The target was an HTH cro/C1-type domain-containing protein, with the sequence: MKNRLEALRKERGLKQEDLAKALEVSRQTIGSLENGRYNPSIQLAFRIARYFEMPIEDIFIYEEEEK

The starting binder was a nanobody (VHH), numbered sequentially along its chain: QLQLVESGGGLVQPGGSLRLSCEASGFTYSRLSTYWYRQAPGKQRELVAFITRDDTIHYADSVKGRFTISRDNAKNTVYLQMNSLRPEDTAIYYCAKFVYEYGRTVPYWGKGTPVTVSS

In silico complex, binder last:
Amino acid sequence: MKNRLEALRKERGLKQEDLAKALEVSRQTIGSLENGRYNPSIQLAFRIARYFEMPIEDIFIYEEEEK
Amino acid sequence: QLQLVESGGGLVQPGGSLRLSCEASGFTYSRLSTYWYRQAPGKQRELVAFITRDDTIHYADSVKGRFTISRDNAKNTVYLQMNSLRPEDTAIYYCAKFVYEYGRTVPYWGKGTPVTVSS
């Protein structure tokens, strides 16, 4: 799933470890989320949206495929 | 419109303390996360600490145990208590808030408050 997580983190000058501590997850979890290979749980997605103070759908981009 | 004003900076001897304040204008913005950064001459601006709207607090390793961030919502103010100050803490300290609008994040910075730690 495409997301804006890396860009949003870098806009604030945060290291992955800084964001990981804010969200109470491992740095490896932040890395996996940012590269799009891992989808967050719904609870984590809400916590991310609360942290950035923006809608979930503006952070995680859901695209329906036609195949 | 959000305005941020830092205060409380000054000259202090090593081992001393200062309390910085970041006063926000605008009721809605008092609940946004607040970040403290610092920038020494010739260096990049670096994260010092932040406090989220839900009171989650984070400190950079270089200040952990010496600095304490807190918030007074009644005064629309975030504080940075700086104890056991060292010469390497000398910098201009900035507070910032990030507001999501028009599909993007817009940073709001204060003008900065200088802190000098020297004998």

All structures and effects on binding were computed predictions, not measurements.

Round 1 mutated Y to P at position 100, in the binder's CDR3, and the modelled interface deteriorated relative to the starting design. The tyrosine had rested against target M54, P55 and D58 and formed a hydrogen bond with D58. Proline reached only target E53 and M54. A new hydrogen bond from binder S33 to target E53 apparently did not make up for the lost contacts, and the starting design remained the current lead.

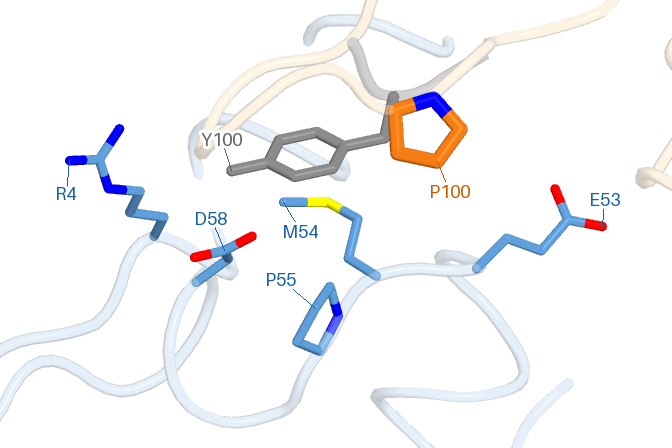
Y (gray) to P (orange) at binder position 100, with target E53, M54, P55 and D58 in blue. The close-ups each come from a single predicted structure, whose polar contacts are dashed; some don't hold up in repeat predictions, and the text doesn't count them.

In round 2, F to D at position 98 of CDR3 made the modelled interface deteriorate sharply. The phenylalanine had lain against target R12, whereas the variant could not be placed reliably on the target. Although aspartate can pair with arginine, the result suggested that a ring covering the R12 side chain suited this site better than a short, charged group.

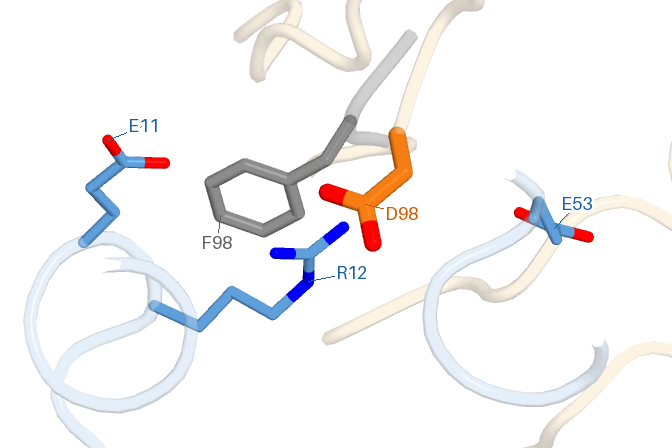
F to D at binder position 98, overlaid on the earlier design's pose, with target E11, R12 and E53.

Round 3 introduced H to T at position 58, in CDR2, and left the modelled interface essentially unchanged. Histidine had contacted target D18 and K21 and hydrogen bonded to D18, while threonine kept only the packing against D18. The hydrogen bond therefore appeared dispensable, but the mutation brought no advantage and was not kept.

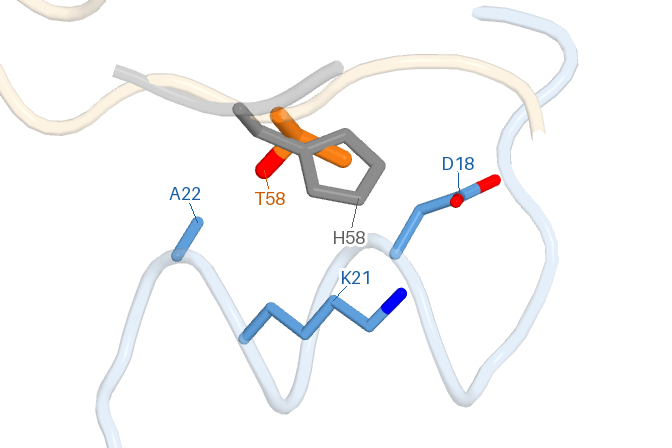
H to T at binder position 58, beside target D18, K21 and A22.

Round 4 combined L to P at position 32 in CDR1 with T to I at position 56 in CDR2, and the modelled interface improved. Proline, like leucine, only grazed target E53. Isoleucine settled against target A22, which threonine had scarcely reached, a plausible match between two nonpolar side chains. Elsewhere, binder R53 gained a salt bridge to target E53 and came up against the similarly charged target R50, while binder F50 lost its contact with target Y51. Neither mutation could be credited alone, and both were carried into the current lead.

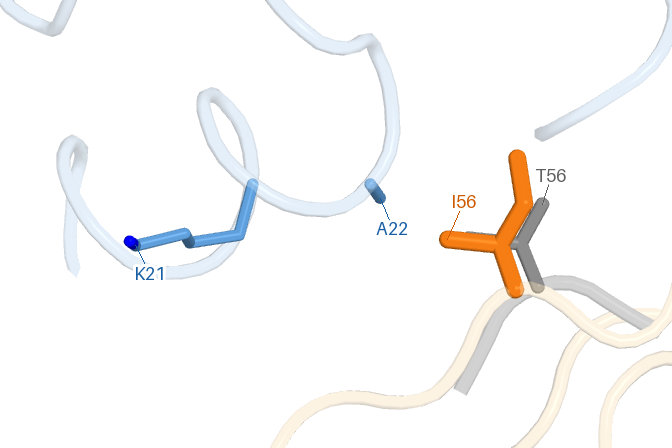
T to I at binder position 56, with target K21 and A22.

Round 5 paired Y to Q at position 35 in CDR1 with T to M at position 52 in CDR2. The modelled interface deteriorated markedly. In the current lead, Y35 lay against target R12 and L14 and hydrogen bonded to target Y51, but glutamine made only glancing contact with these residues. Methionine retained the threonine's contact with target Y51 and added target R50. Among other shifts, binder F50 exchanged target L14 for Y51. Loss of the tyrosine was a likely contributor, although the two effects were not separated.

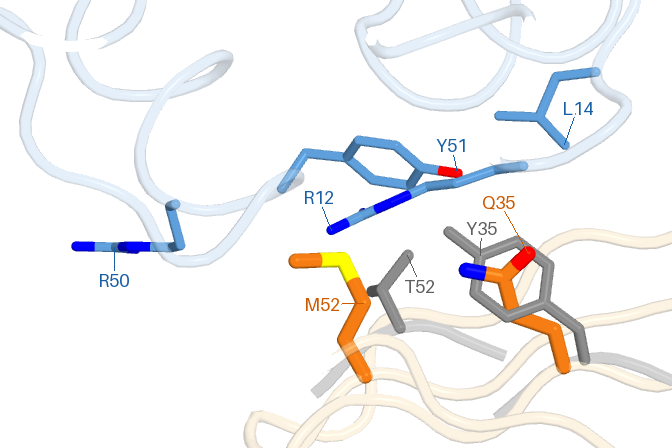
Y to Q at binder position 35 and T to M at position 52, with target R12, L14, R50 and Y51.

With R to L at position 53 of CDR2 in round 6, the modelled interface held roughly steady. Arginine had formed a salt bridge with target E53 while lying against the positively charged target R50. Leucine packed against both, so the loss of an attraction may have been balanced by relief from a repulsion. The current lead retained R53.

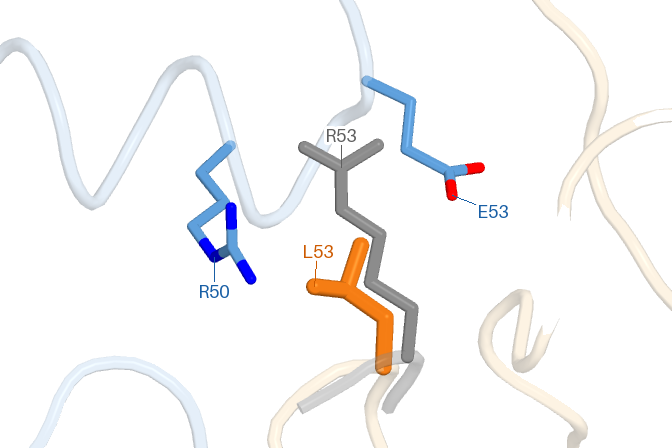
R to L at binder position 53, with target R50 and E53.

Round 7 tested Y to F at position 35, and the modelled interface deteriorated. Phenylalanine still touched target L14, but the hydrogen bond to target Y51 and the packing against target R12 were gone. Because the two side chains differ only by a hydroxyl, that group seemed to matter, both as a hydrogen-bonding partner and perhaps in holding the ring in place.

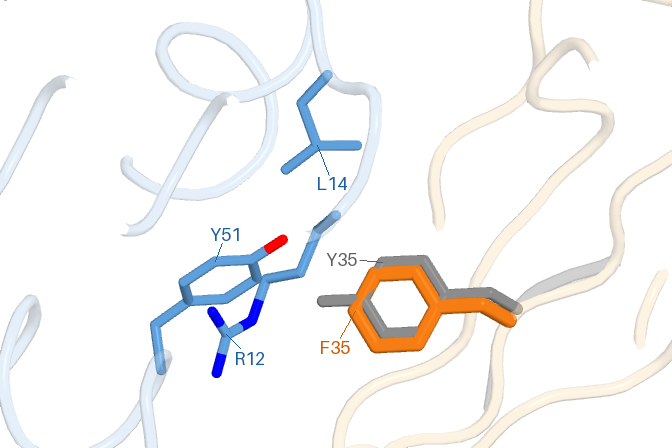
Y to F at binder position 35, with target R12, L14 and Y51.

After I to W at position 56 in round 8, the modelled interface deteriorated severely. Isoleucine had fitted against target A22, whereas no dependable arrangement of the complex emerged with tryptophan. The indole may have been too bulky for this spot, although there were no trustworthy contacts from which to confirm this.

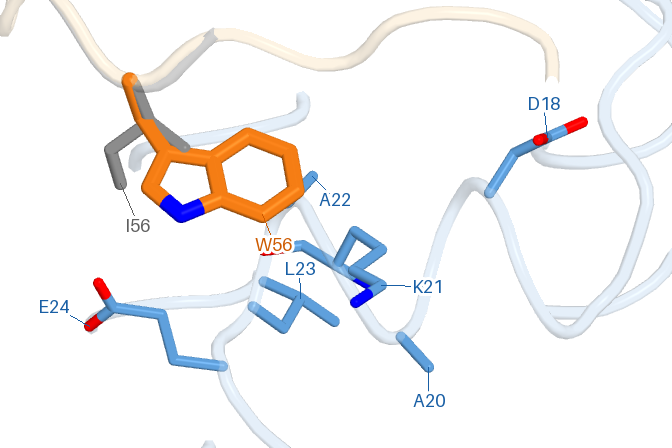
I to W at binder position 56, overlaid on the earlier design's pose, with target K21, A22, L23 and E24.

Round 9 made two mutations, Y to V at position 35 and F to Y at position 98, and the modelled interface deteriorated substantially. Valine had no consistent contact with the target, giving up the tyrosine's interactions with R12, L14 and Y51. Binder Y98 stayed against target R12 and added a hydrogen bond to the backbone of target E11. Given round 7, position 35 was the likelier cause, but the effect of Y98 alone remained unknown.

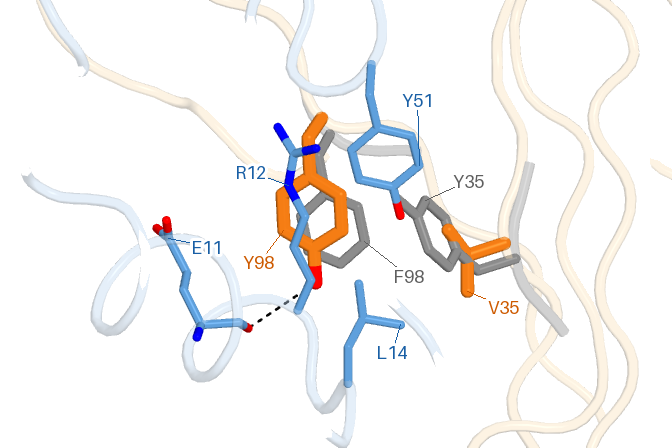
Y to V at binder position 35 and F to Y at position 98, with target E11, R12, L14 and Y51.

In round 10, Y to N at position 100 caused the modelled interface to deteriorate. Asparagine kept the contact with target M54 and hydrogen bonded to the backbone of target E53, but it no longer engaged target P55 or D58. As with proline, the smaller residue seemed unable to replace a ring that spanned this patch.

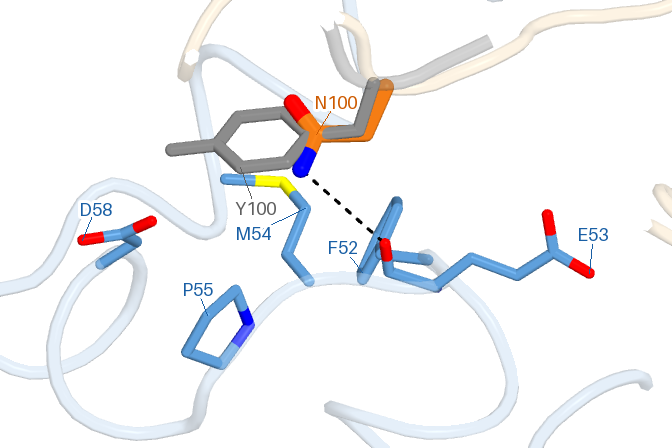
Y to N at binder position 100, with target E53, M54, P55 and D58.

Round 11 changed T to P at position 105, in CDR3, and the modelled interface deteriorated greatly. Threonine had only brushed target L8, E11, R12 and M54, and proline packed more closely on L8 and M54, so the contacts did not explain the result. Proline restricts the backbone and lacks an amide hydrogen, which might have disturbed the loop carrying binder F98 and Y100.

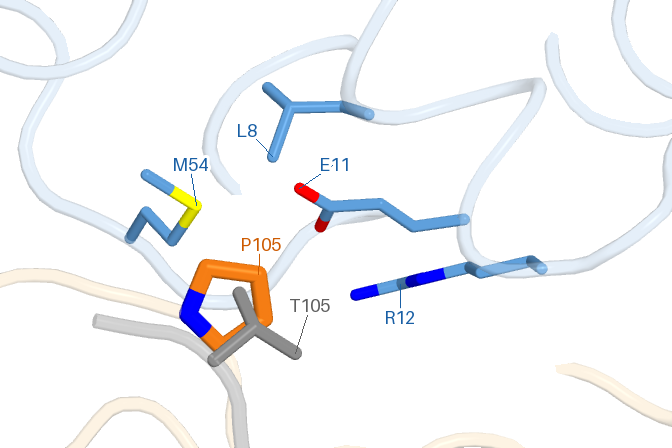
T to P at binder position 105, with target L8, E11, R12 and M54.

The mutation in round 12, H to L at position 58, made no appreciable difference to the modelled interface. Leucine preserved the packing against target D18 and K21 without the hydrogen bond. Changes elsewhere may have offset one another: binder S33 gained hydrogen bonding to target E53 and binder F50 regained target Y51, while binder L47 lost target L14 and binder R53 lost its salt bridge and packing. The current lead kept H58.

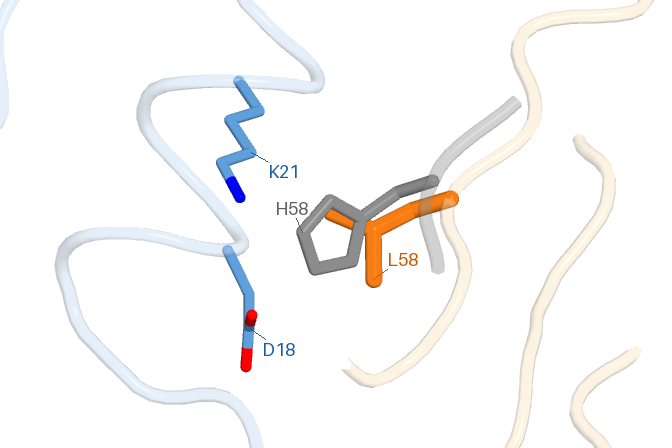
H to L at binder position 58, beside target D18 and K21.

When round 13 introduced Y to M at position 100, the modelled interface deteriorated steeply. The tyrosine's contacts with target M54, P55 and D58 gave way to a complex with no well-defined orientation. A flexible, nonpolar side chain was apparently a poor substitute for a rigid ring tipped with a hydroxyl, though why it fared worse than proline or asparagine was unclear.

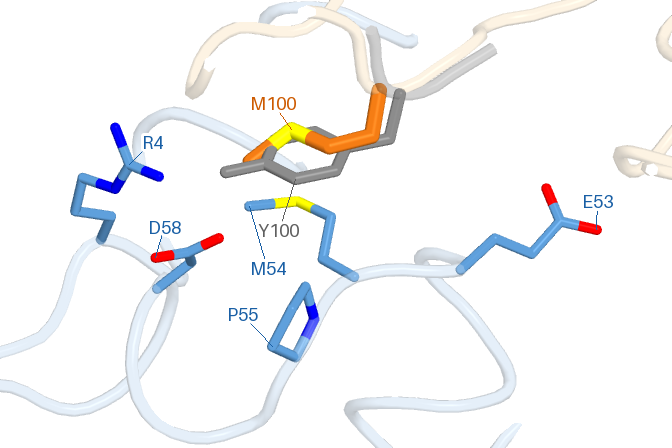
Y to M at binder position 100, with target E53, M54, P55 and D58.

Round 14 mutated S to R at position 33, in CDR1, and the modelled interface deteriorated heavily. Serine had sat at the fringe of target Y51 and E53, and the arginine variant could not be positioned with any certainty. A long, positive side chain may have crowded this space or been repelled by nearby target R50.

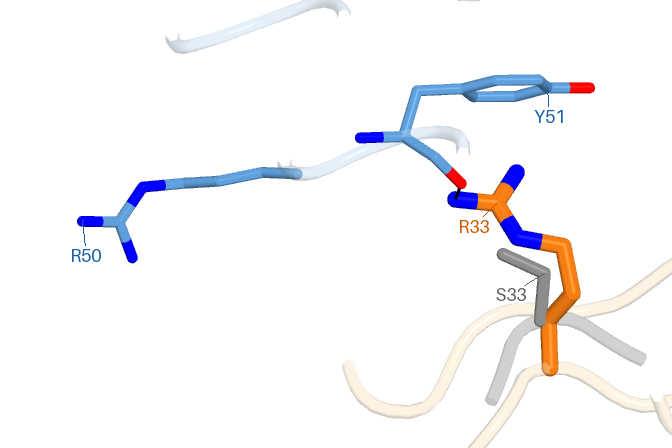
S to R at binder position 33, with target R50 and Y51.

In round 15, P to Y at position 32 improved the modelled interface. Proline had hardly reached target E53, whereas tyrosine lay against it. The larger ring probably covered more of the glutamate, whose methylene groups offer a packing surface despite its charged tip. This variant became the current lead, with I56 retained.

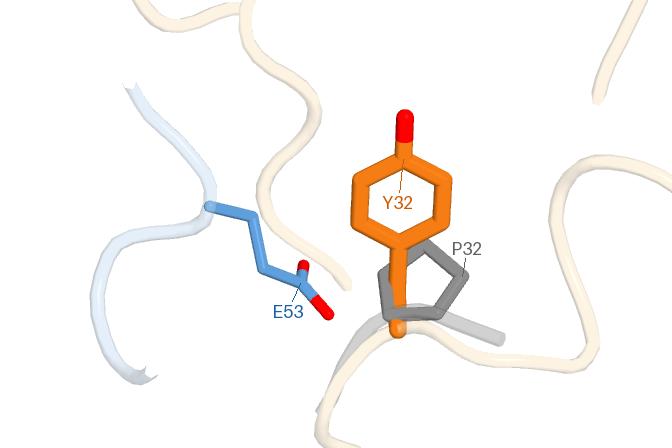
P to Y at binder position 32, next to target E53.

Round 16 tested H to V at position 58, and the modelled interface improved. Valine gave up the hydrogen bond to target D18 but still packed against D18 and K21, and it also contacted target A22. Binder F50 regained target Y51, although binder K64 moved near the like charge of target K21. Neither threonine nor leucine had packed against A22, so a compact, nonpolar side chain may have fitted best, with the caveat that those two were tested in earlier leads. V58 joined the current lead.

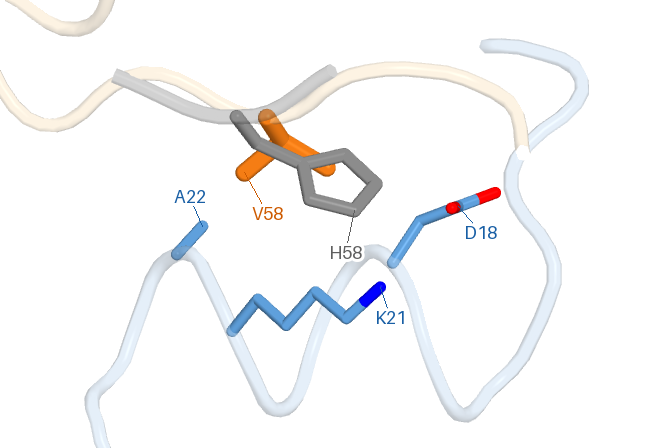
H to V at binder position 58, beside target D18, K21 and A22.

Round 17 combined S to R at position 33 with Y to D at position 100, and the modelled interface deteriorated sharply. Serine had lightly touched target Y51 and E53, and tyrosine had covered target M54, P55 and D58, but the double mutant had no reliable placement. Binder R33 had already been damaging alone, and aspartate would have put a negative charge near target D58. Both could have contributed, and neither was kept.

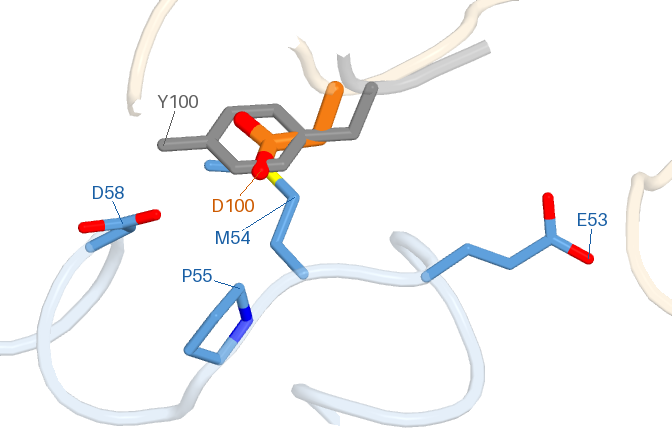
Y to D at binder position 100, with target E53, M54, P55 and D58.

The best design overall came from round 16, and its modelled interface was confidently predicted and greatly improved over the start. It differed by L to Y at position 32, T to I at position 56 and H to V at position 58.

Its sequence was: QLQLVESGGGLVQPGGSLRLSCEASGFTYSRYSTYWYRQAPGKQRELVAFITRDDIIVYADSVKGRFTISRDNAKNTVYLQMNSLRPEDTAIYYCAKFVYEYGRTVPYWGKGTPVTVSS

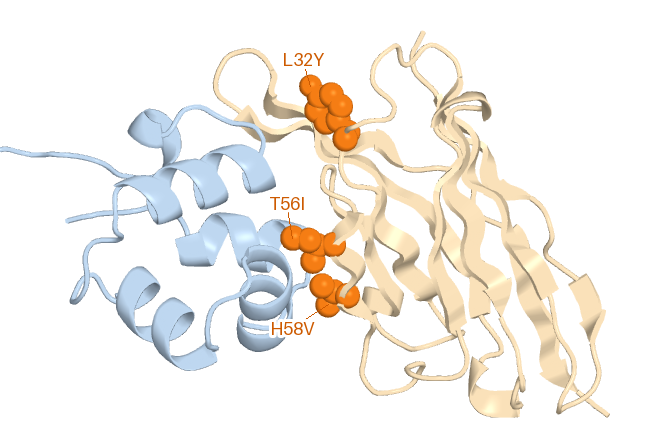
The whole final complex, with the target in pale blue, the binder in pale orange and the side chains that differ from the start as orange spheres.

The predictions favored a binder built around aromatic side chains: Y35 against target R12 with a hydrogen bond to target Y51, F98 also against R12, and Y100 across target M54, P55 and D58 with a hydrogen bond to D58. Around these, they favored tyrosine at position 32 against target E53, valine at position 58 against target D18, K21 and A22, and probably a medium-sized aliphatic residue at position 56 against target A22 and E24. Binder position 53 accepted either arginine or leucine. Binder Y37, L47, F50, T52 and D54 supplied further contacts, including a salt bridge from D54 to target R50, but were not tested individually. The predictions disfavored removing the hydroxyl at position 35, replacing the rings at positions 98 or 100 with non-aromatic residues, and placing arginine at position 33, tryptophan at position 56 or proline at position 105.